Substitutions in a minibinder against a winged helix protein

The target is a bacterial winged helix DNA-binding domain-containing protein.

Target sequence: MPDSNQTSLRRAPRAVPSVPDLDPVIHQRVRLGILSALAAGGTTSFTDLKTVLDLTDGNLSVHARKLEDAGYLEVRKSFADRTPLTEYALTEAGRVALEAYLDQMEALIQTARPS

Starting binder sequence: MNVKLKFLGYERLEDDDKEIVVFKFKIKSDKFPEEYYVLGEWNKNSKEKVKIDFMTMNDKNGYLYGFKKEGLSEKIIREIQREIAKEVKKEEGL

In silico complex, binder last:
Amino acid sequence: MPDSNQTSLRRAPRAVPSVPDLDPVIHQRVRLGILSALAAGGTTSFTDLKTVLDLTDGNLSVHARKLEDAGYLEVRKSFADRTPLTEYALTEAGRVALEAYLDQMEALIQTARPS
Amino acid sequence: MNVKLKFLGYERLEDDDKEIVVFKFKIKSDKFPEEYYVLGEWNKNSKEKVKIDFMTMNDKNGYLYGFKKEGLSEKIIREIQREIAKEVKKEEGL
């Protein structure tokens, strides 16, 4: 019986999942939070996003810029009744990248907690 | 046009094993009634330039449109960079 997995050897699970190459731009508490909020709620103002995520001005500004630099969100700057308004929207690239990240995370969870 | 900066403090952030310091300033001009808030991002262990974000009191999220129209954004950026350098020099731990 033992290595009758013999036909086996090469059937040996070389397929043990390697460590996922999680997108380092997304794999950060604040940046993941920003992307998730935009995916769920659509275009969101700086003020609302700051409130929803309970962030400081600096924390939000820094991480939003990193996401913008990566092409994952866009900043829409306009006026609402002569008041400056900054809004964030998920780009198509950002949505695709977030979905890929979430797929990788789900796979990692299944590895650690098989049903 | 004259611009006044008031340093309001800083906060430390960590990202990807890098220390990032965000300096906050209030900007006031004799020519504009509104006060503006500006954030200067400085990467403690990097030679990269300081990254500047502008905010307004009214929006808290806004752009410094009035200052850009008057060509002050570069002047303000240089002044913020100088003030950050002063604060770094005072703070041995920054």

Every structure and outcome here rests on a computer prediction of the interface, not on measurement.

Problem. Is the Asn61Tyr mutant predicted to hold onto the target as well as the starting design does?

Solution. Yes, about as well. In a binder loop, Asn61 only grazes the target's Phe46, Thr47 and Thr86. The larger tyrosine rests against target Leu85, but with no evident benefit, so the starting design remains the running best.

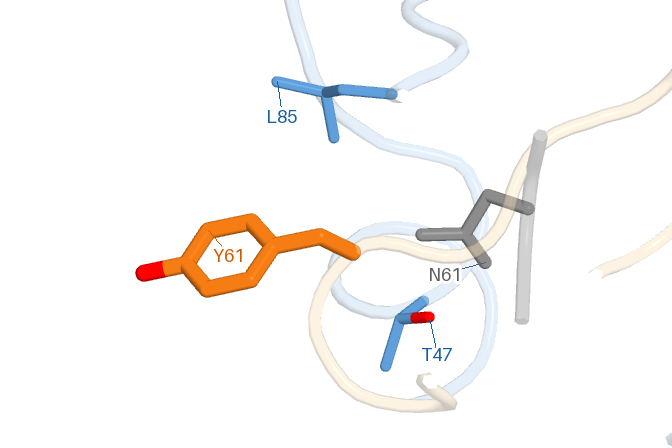
Asn61Tyr near target Thr47 and Leu85, with the old binder laid onto the new pose, the old side chain gray, the new one orange and target residues blue. Throughout, dashed lines are the polar contacts of just the one model drawn; only those that persist from model to model count as bonds in the text.

Problem. Which tag fits the predicted binding of Lys24Arg: better, worse or tie?

Solution. Tie. Lys24, on the binder's second strand, forms a salt bridge with target Asp57, and arginine does the same. Either positive side chain seems to serve, and the lysine stays.

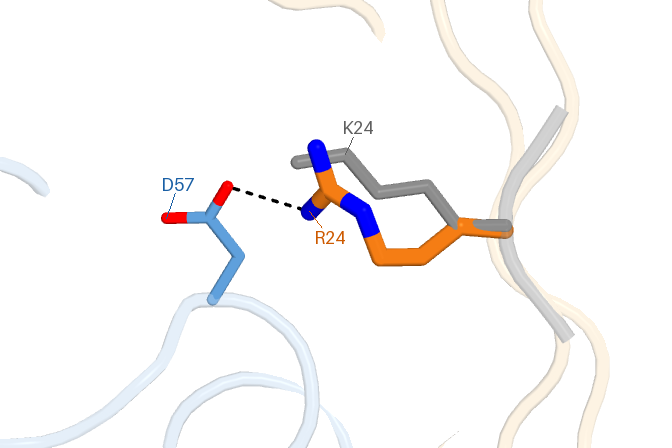
Lys24Arg beside target Asp57.

Problem. Would Asn61His be a stronger or a weaker candidate for binding the target?

Solution. Neither; it is predicted to be equivalent. The loop histidine makes a backbone hydrogen bond with target Thr47 and leans on target Thr83, while binder Asp53 loses its salt bridge to target Arg65. The gains and the loss may cancel, and Asn61 is retained.

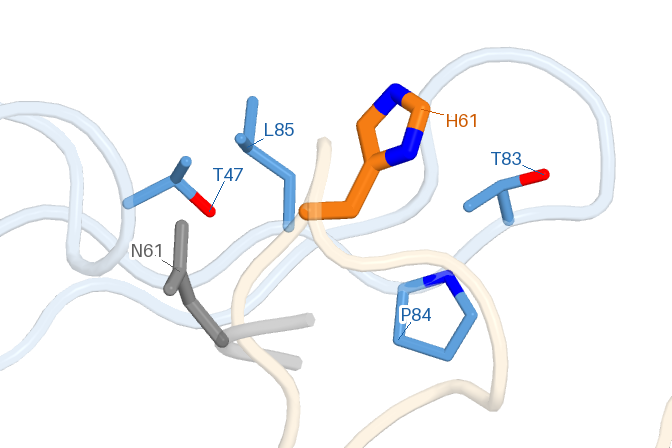
Asn61His near target Thr47, Thr83, Pro84 and Leu85, with the old binder laid onto the new pose.

Problem. Would Asn58Phe be expected to bind more weakly than the running best, or more strongly?

Solution. Far more strongly, most likely. Asn58, on the binder's fourth strand, has no lasting contact with the target, and even the phenylalanine only brushes target Asp57. However, the binder settles into a different pose. Its Thr56 gains a hydrogen bond to target Ser61 and its Tyr63 meets target Leu85, although its Asp53 loses the salt bridge to target Arg65. The benefit probably comes from this repositioning, since the ring's own contact explains little. This mutant becomes the running best.

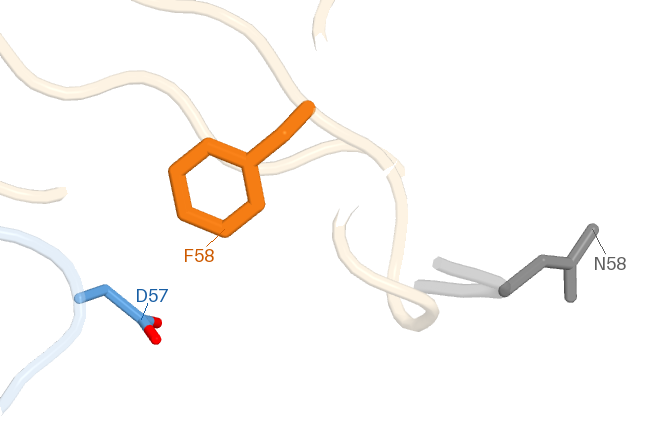
Asn58Phe near target Asp57, with the old binder laid onto the new pose.

Problem. Is predicted binding worse or better with Leu39Thr?

Solution. Far worse. Leu39, on the binder's third strand, lies against target Asp57. The shorter threonine gives that up for a hydrogen bond to target Ser61, and binder Thr56 loses its bond to the same serine. Packing seems to be sacrificed merely to exchange one hydrogen bond for another, and the leucine stays.

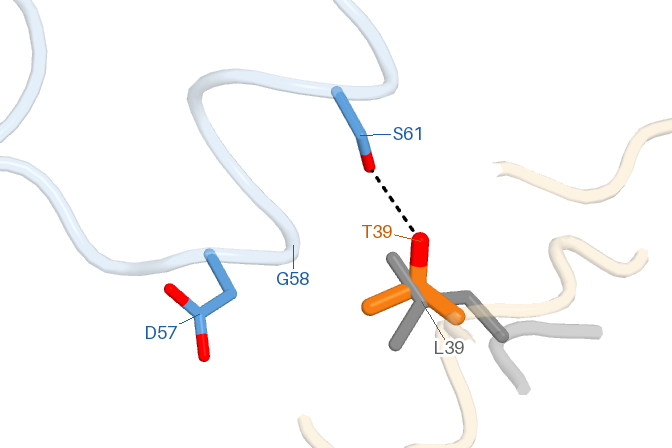
Leu39Thr with target Asp57, Gly58 and Ser61.

Problem. Does the modelled Leu64Phe mutant still hold onto the target as well as the running best?

Solution. No, it holds on less well. Leu64, in a binder loop, nestles against Val75, Thr86 and Tyr88 on the target's strands. Phenylalanine keeps the contact with Thr86 and adds a backbone hydrogen bond with target Lys77, but loses Val75 and Tyr88. The flat ring apparently fits this hydrophobic patch poorly, and it is not kept.

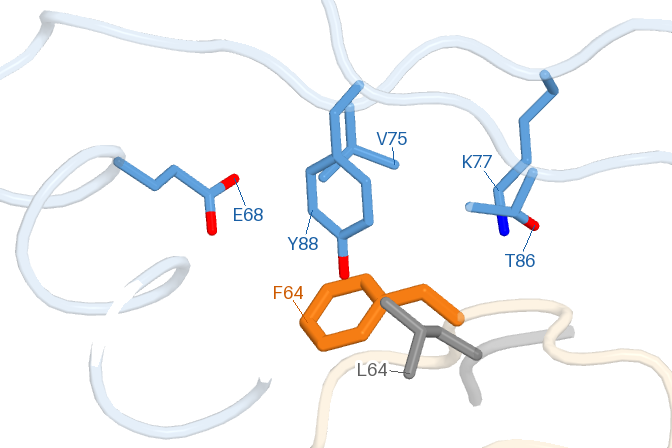
Leu64Phe with target Glu68, Val75, Lys77, Thr86 and Tyr88.

Problem. How should the prediction for Leu39Gln be tagged: better, worse or tie?

Solution. Worse. Glutamine preserves this strand position's contact with target Asp57 and adds hydrogen bonds to the target's Ser61 and Gly58 backbone. Yet binder Thr56 again loses Ser61. Both polar replacements may be competing for that serine, and the retained packing could explain why glutamine costs less than threonine. Leu39 remains.

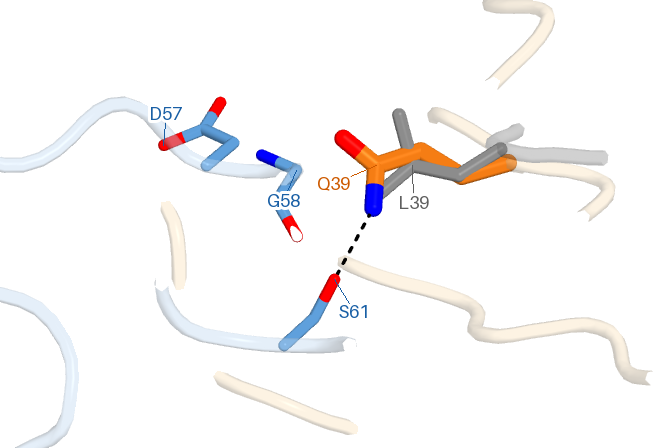
Leu39Gln with target Asp57, Gly58 and Ser61.

Problem. Would Leu13Lys make a stronger or a weaker candidate for binding?

Solution. Much weaker, by the prediction. Leu13, on the binder's first strand, covers Gly58, Asn59 and Val62 of a target helix. With lysine, the binder cannot be placed reliably, so there are no new contacts to read. A plausible cause is the cost of burying a charge where a hydrophobic side chain fits. The mutant is set aside.

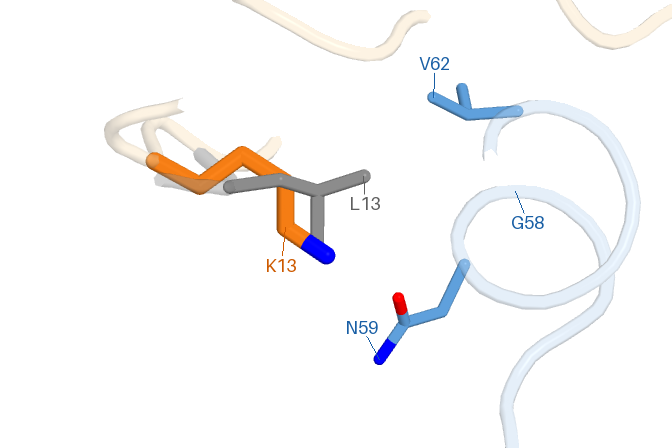
Leu13Lys laid onto the earlier design's pose, beside target Gly58, Asn59 and Val62.

Problem. Is Glu11Leu expected to bind more weakly than the running best, or more strongly?

Solution. Far more weakly, most likely. Glu11, also on the binder's first strand, touches target Thr56 and hydrogen bonds to it. Leucine's side chain cannot make that bond, which may be why this mutant has no trustworthy placement either. The glutamate stays.

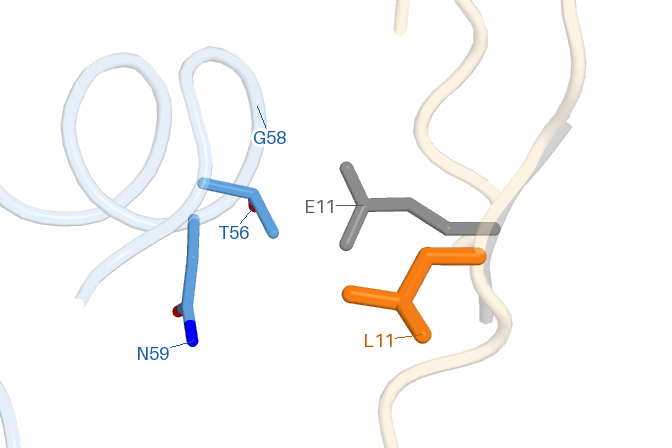
Glu11Leu laid onto the earlier design's pose, beside target Thr56, Gly58 and Asn59.

Problem. Is computed binding worse or better with Leu64Gly?

Solution. Worse. Glycine has no side chain to set against target Val75 and Tyr88, and it only skims target Leu85 and Thr86. The pose moves, and binder Thr56 loses its hydrogen bond to target Ser61. An uncovered patch and a looser loop could both contribute. Leu64 is retained.

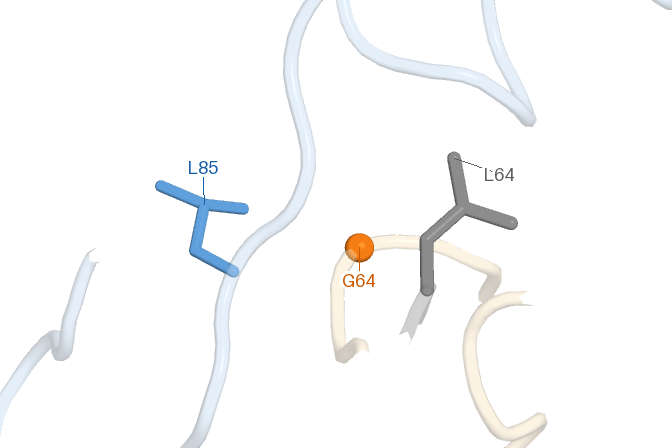
Leu64Gly near target Leu85, with the old binder laid onto the new pose.

Problem. Is the Asp15Val mutant predicted to hold onto the target as well as the running best?

Solution. Yes, and even better. Asp15, on the binder's first strand, forms salt bridges with target Arg31 and Lys66 and lies against His63 and Lys66. Valine keeps that packing and extends it to target Val62, while the neighbouring binder Asp16 takes over both salt bridges. The binder thus appears to gain hydrophobic contact without giving up charge pairing. Val15 joins Phe58 in the running best.

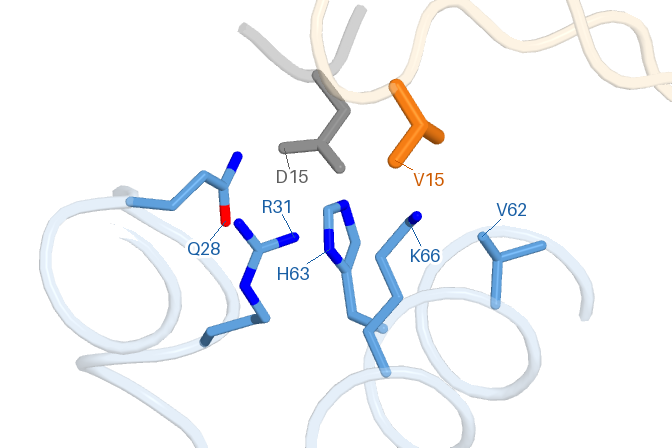
Asp15Val with target Gln28, Arg31, Val62, His63 and Lys66.

Problem. Better, worse or tie: which describes the predicted binding of Leu64Ile?

Solution. Worse. In the current running best, the binder's Leu64 reaches target Phe46 as well as Val75, Thr86, Glu87 and Tyr88. Isoleucine keeps most of this, including the backbone-to-backbone hydrogen bond with Thr86, but loses Phe46 and some further hydrogen bonding to Thr86. Branching closer to the backbone seems enough to spoil the fit, so leucine stays.

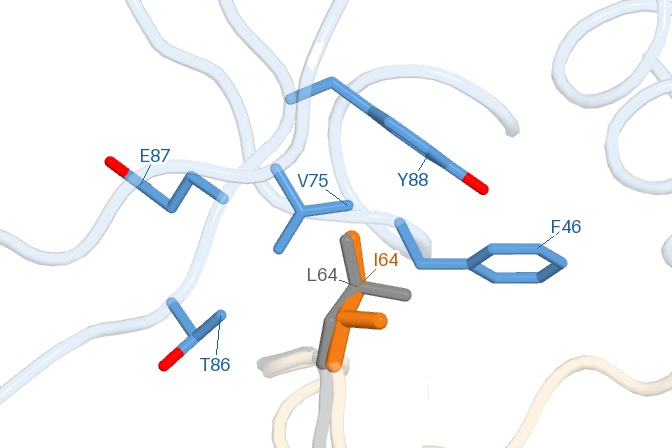
Leu64Ile with target Phe46, Val75, Thr86, Glu87 and Tyr88.

Problem. Would Leu64Tyr be a stronger or a weaker candidate for binding the target?

Solution. Far weaker, the prediction suggests. Tyrosine retains a backbone hydrogen bond with target Thr86, but leaves the whole patch that leucine covers and rests on target Pro84. As with phenylalanine, the ring is probably too bulky, and its hydroxyl may make burial harder still. The running best is unchanged.

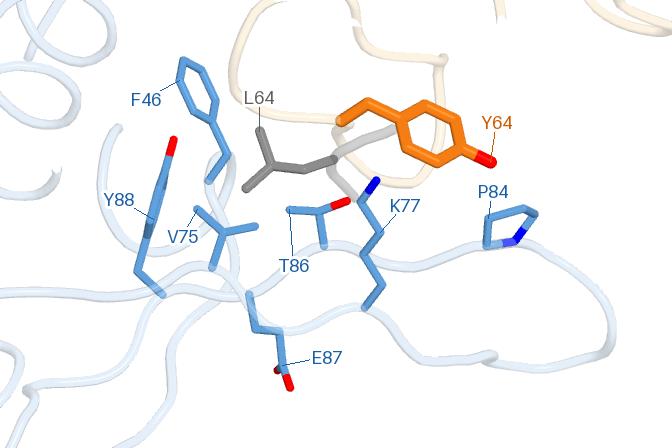
Leu64Tyr with target Phe46, Val75, Pro84, Thr86 and Tyr88.

Problem. Should Gly62His be expected to bind more weakly than the running best, or more strongly?

Solution. More weakly, most likely. Gly62, in a binder loop, pairs its backbone with that of target Phe46. Histidine replaces this with packing against Phe46 and a hydrogen bond to target Thr47. Elsewhere, binder Phe58 and Tyr63 gain contact with target Asp57 and Lys77, but binder Leu13, Ile20 and Leu39 lose target Gly58, Val62 and Phe46, respectively. Glycine may allow a close backbone approach that seats the rest of the interface, and it is kept.

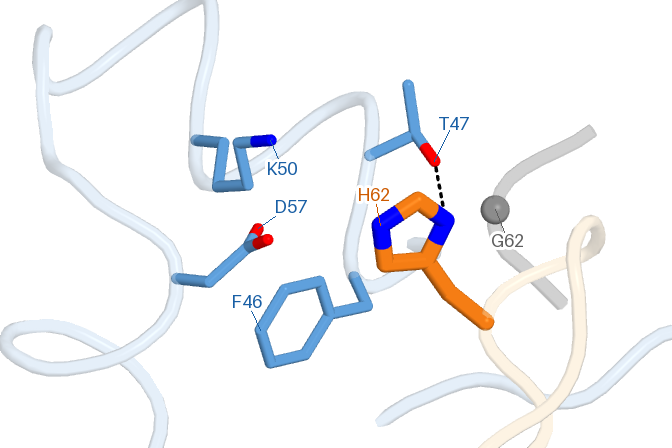
Gly62His with target Phe46, Thr47, Lys50 and Asp57.

Problem. Is modelled binding worse or better with Glu41Tyr?

Solution. Much worse. Glu41, on the binder's third strand, lies against target Val62 and Arg65 and forms a salt bridge with the arginine. Tyrosine touches target Ser61 and Val62 and hydrogen bonds to the serine, but has no charge to offer Arg65. Binder Ile20 also loses target Val62, and binder Leu39 and Thr56 lose target Phe46. Lost charge and added bulk probably both matter. Glu41 stays.

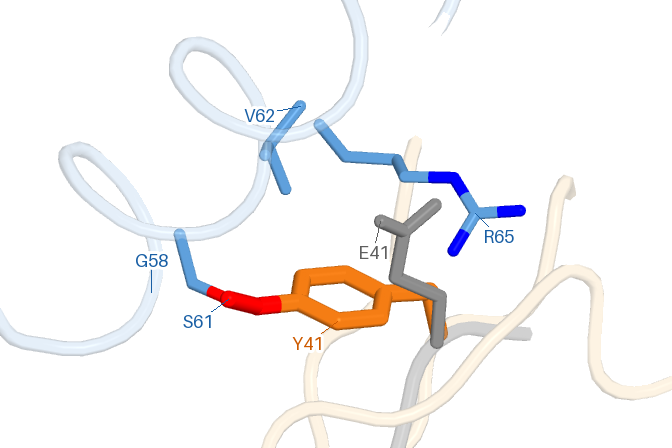
Glu41Tyr with target Gly58, Ser61, Val62 and Arg65.

Problem. Does Phe58Met, as modelled, still hold onto the target as well as the running best?

Solution. No, it holds on far less well. By this stage Phe58, on the binder's fourth strand, rests against target Phe46, whereas methionine contacts target Asp57. A flexible chain seems a poor replacement for one aromatic ring meeting another, and the phenylalanine is kept.

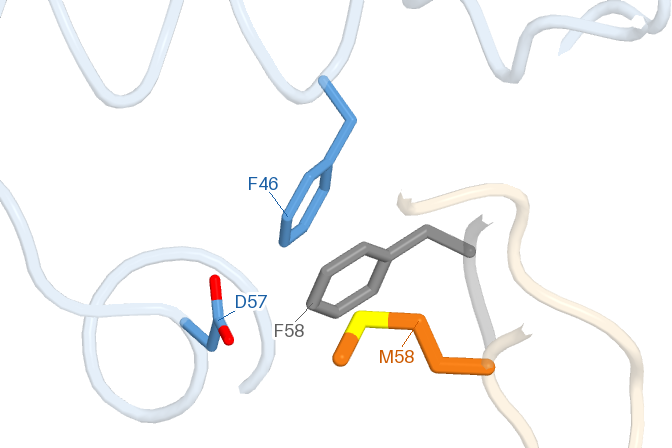
Phe58Met with target Phe46 and Asp57.

Problem. Which tag does the prediction give Val15Gln: better, worse or tie?

Solution. Worse. Glutamine hydrogen bonds to target His63 but gives up valine's packing against target Val62, His63 and Lys66, and binder Asp16 loses its salt bridge to target Arg31. Valine now outranks both aspartate and glutamine, suggesting that a compact nonpolar side chain suits this strand position. It stays.

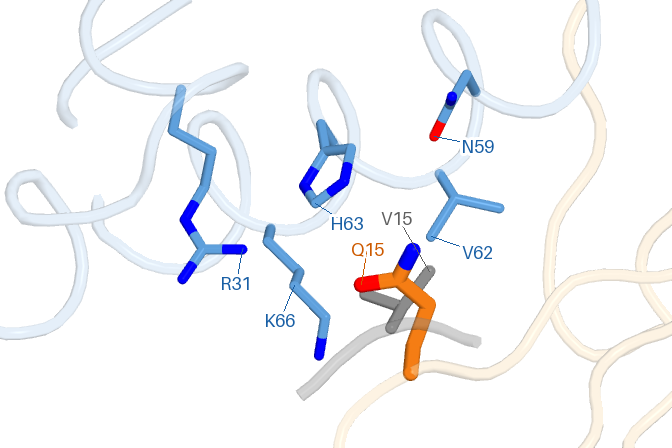
Val15Gln with target Arg31, Asn59, Val62, His63 and Lys66.

Problem. Would Lys18Asp be a stronger or a weaker candidate for binding?

Solution. Stronger, according to the prediction. Neither lysine nor aspartate makes steady contact with the target from this spot on the binder's second strand. Nearby, binder Asp16 gains packing against target Lys66. Reversing the charge may suit the target's positive Arg31 and Lys66 at a distance, but the contacts alone do not establish the cause. The substitution is carried forward.

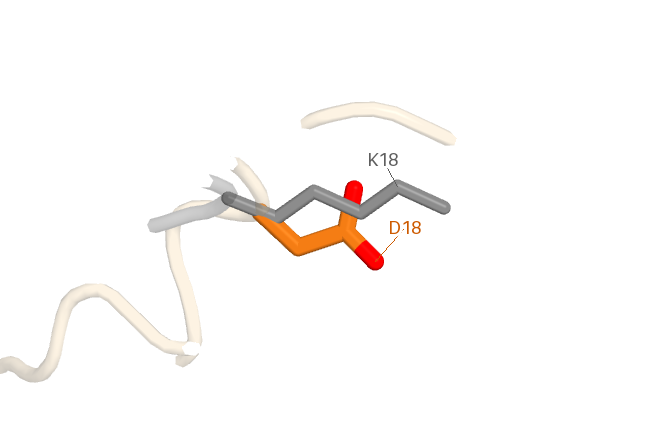
Lys18Asp, with no target residue close enough to be drawn.

The best design overall combines Asp15Val, Lys18Asp and Asn58Phe. Its interface is modelled with confidence, and it is predicted to bind far better than the starting design.

Final binder sequence: MNVKLKFLGYERLEVDDDEIVVFKFKIKSDKFPEEYYVLGEWNKNSKEKVKIDFMTMFDKNGYLYGFKKEGLSEKIIREIQREIAKEVKKEEGL

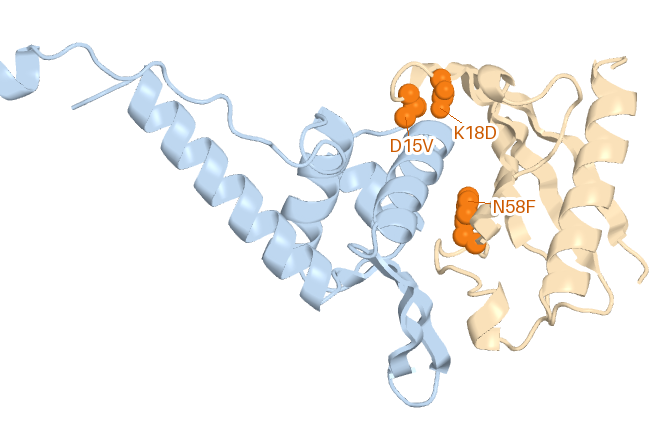
The whole final complex, with the target pale blue, the binder pale orange and the side chains changed by Asp15Val, Lys18Asp and Asn58Phe as orange spheres.

What, then, does this target want from a binder? Along the target helix that carries Val62, the predictions favor nonpolar binder side chains: leucine at 13 and 39, and valine at 15. Around them they favor matched polar partners, with binder Glu11 meeting target Thr56, binder Glu41 meeting target Arg65, and binder Asp16 meeting target Arg31 and Lys66. Either lysine or arginine at binder position 24 serves target Asp57, and aspartate is preferred to lysine at binder position 18.

Near target Phe46 and the adjoining strands, shape appears to decide. Here the predictions favor a binder with phenylalanine at 58, glycine at 62 and leucine at 64, while its position 61 accepts asparagine, tyrosine or histidine alike. They argue against polar replacements at the nonpolar positions, against trading Glu11 or Glu41 for a largely hydrophobic side chain, and against enlarging, removing or rebranching the side chain of Leu64. A new hydrogen bond is seldom favored when it costs existing packing or displaces a bond already in place.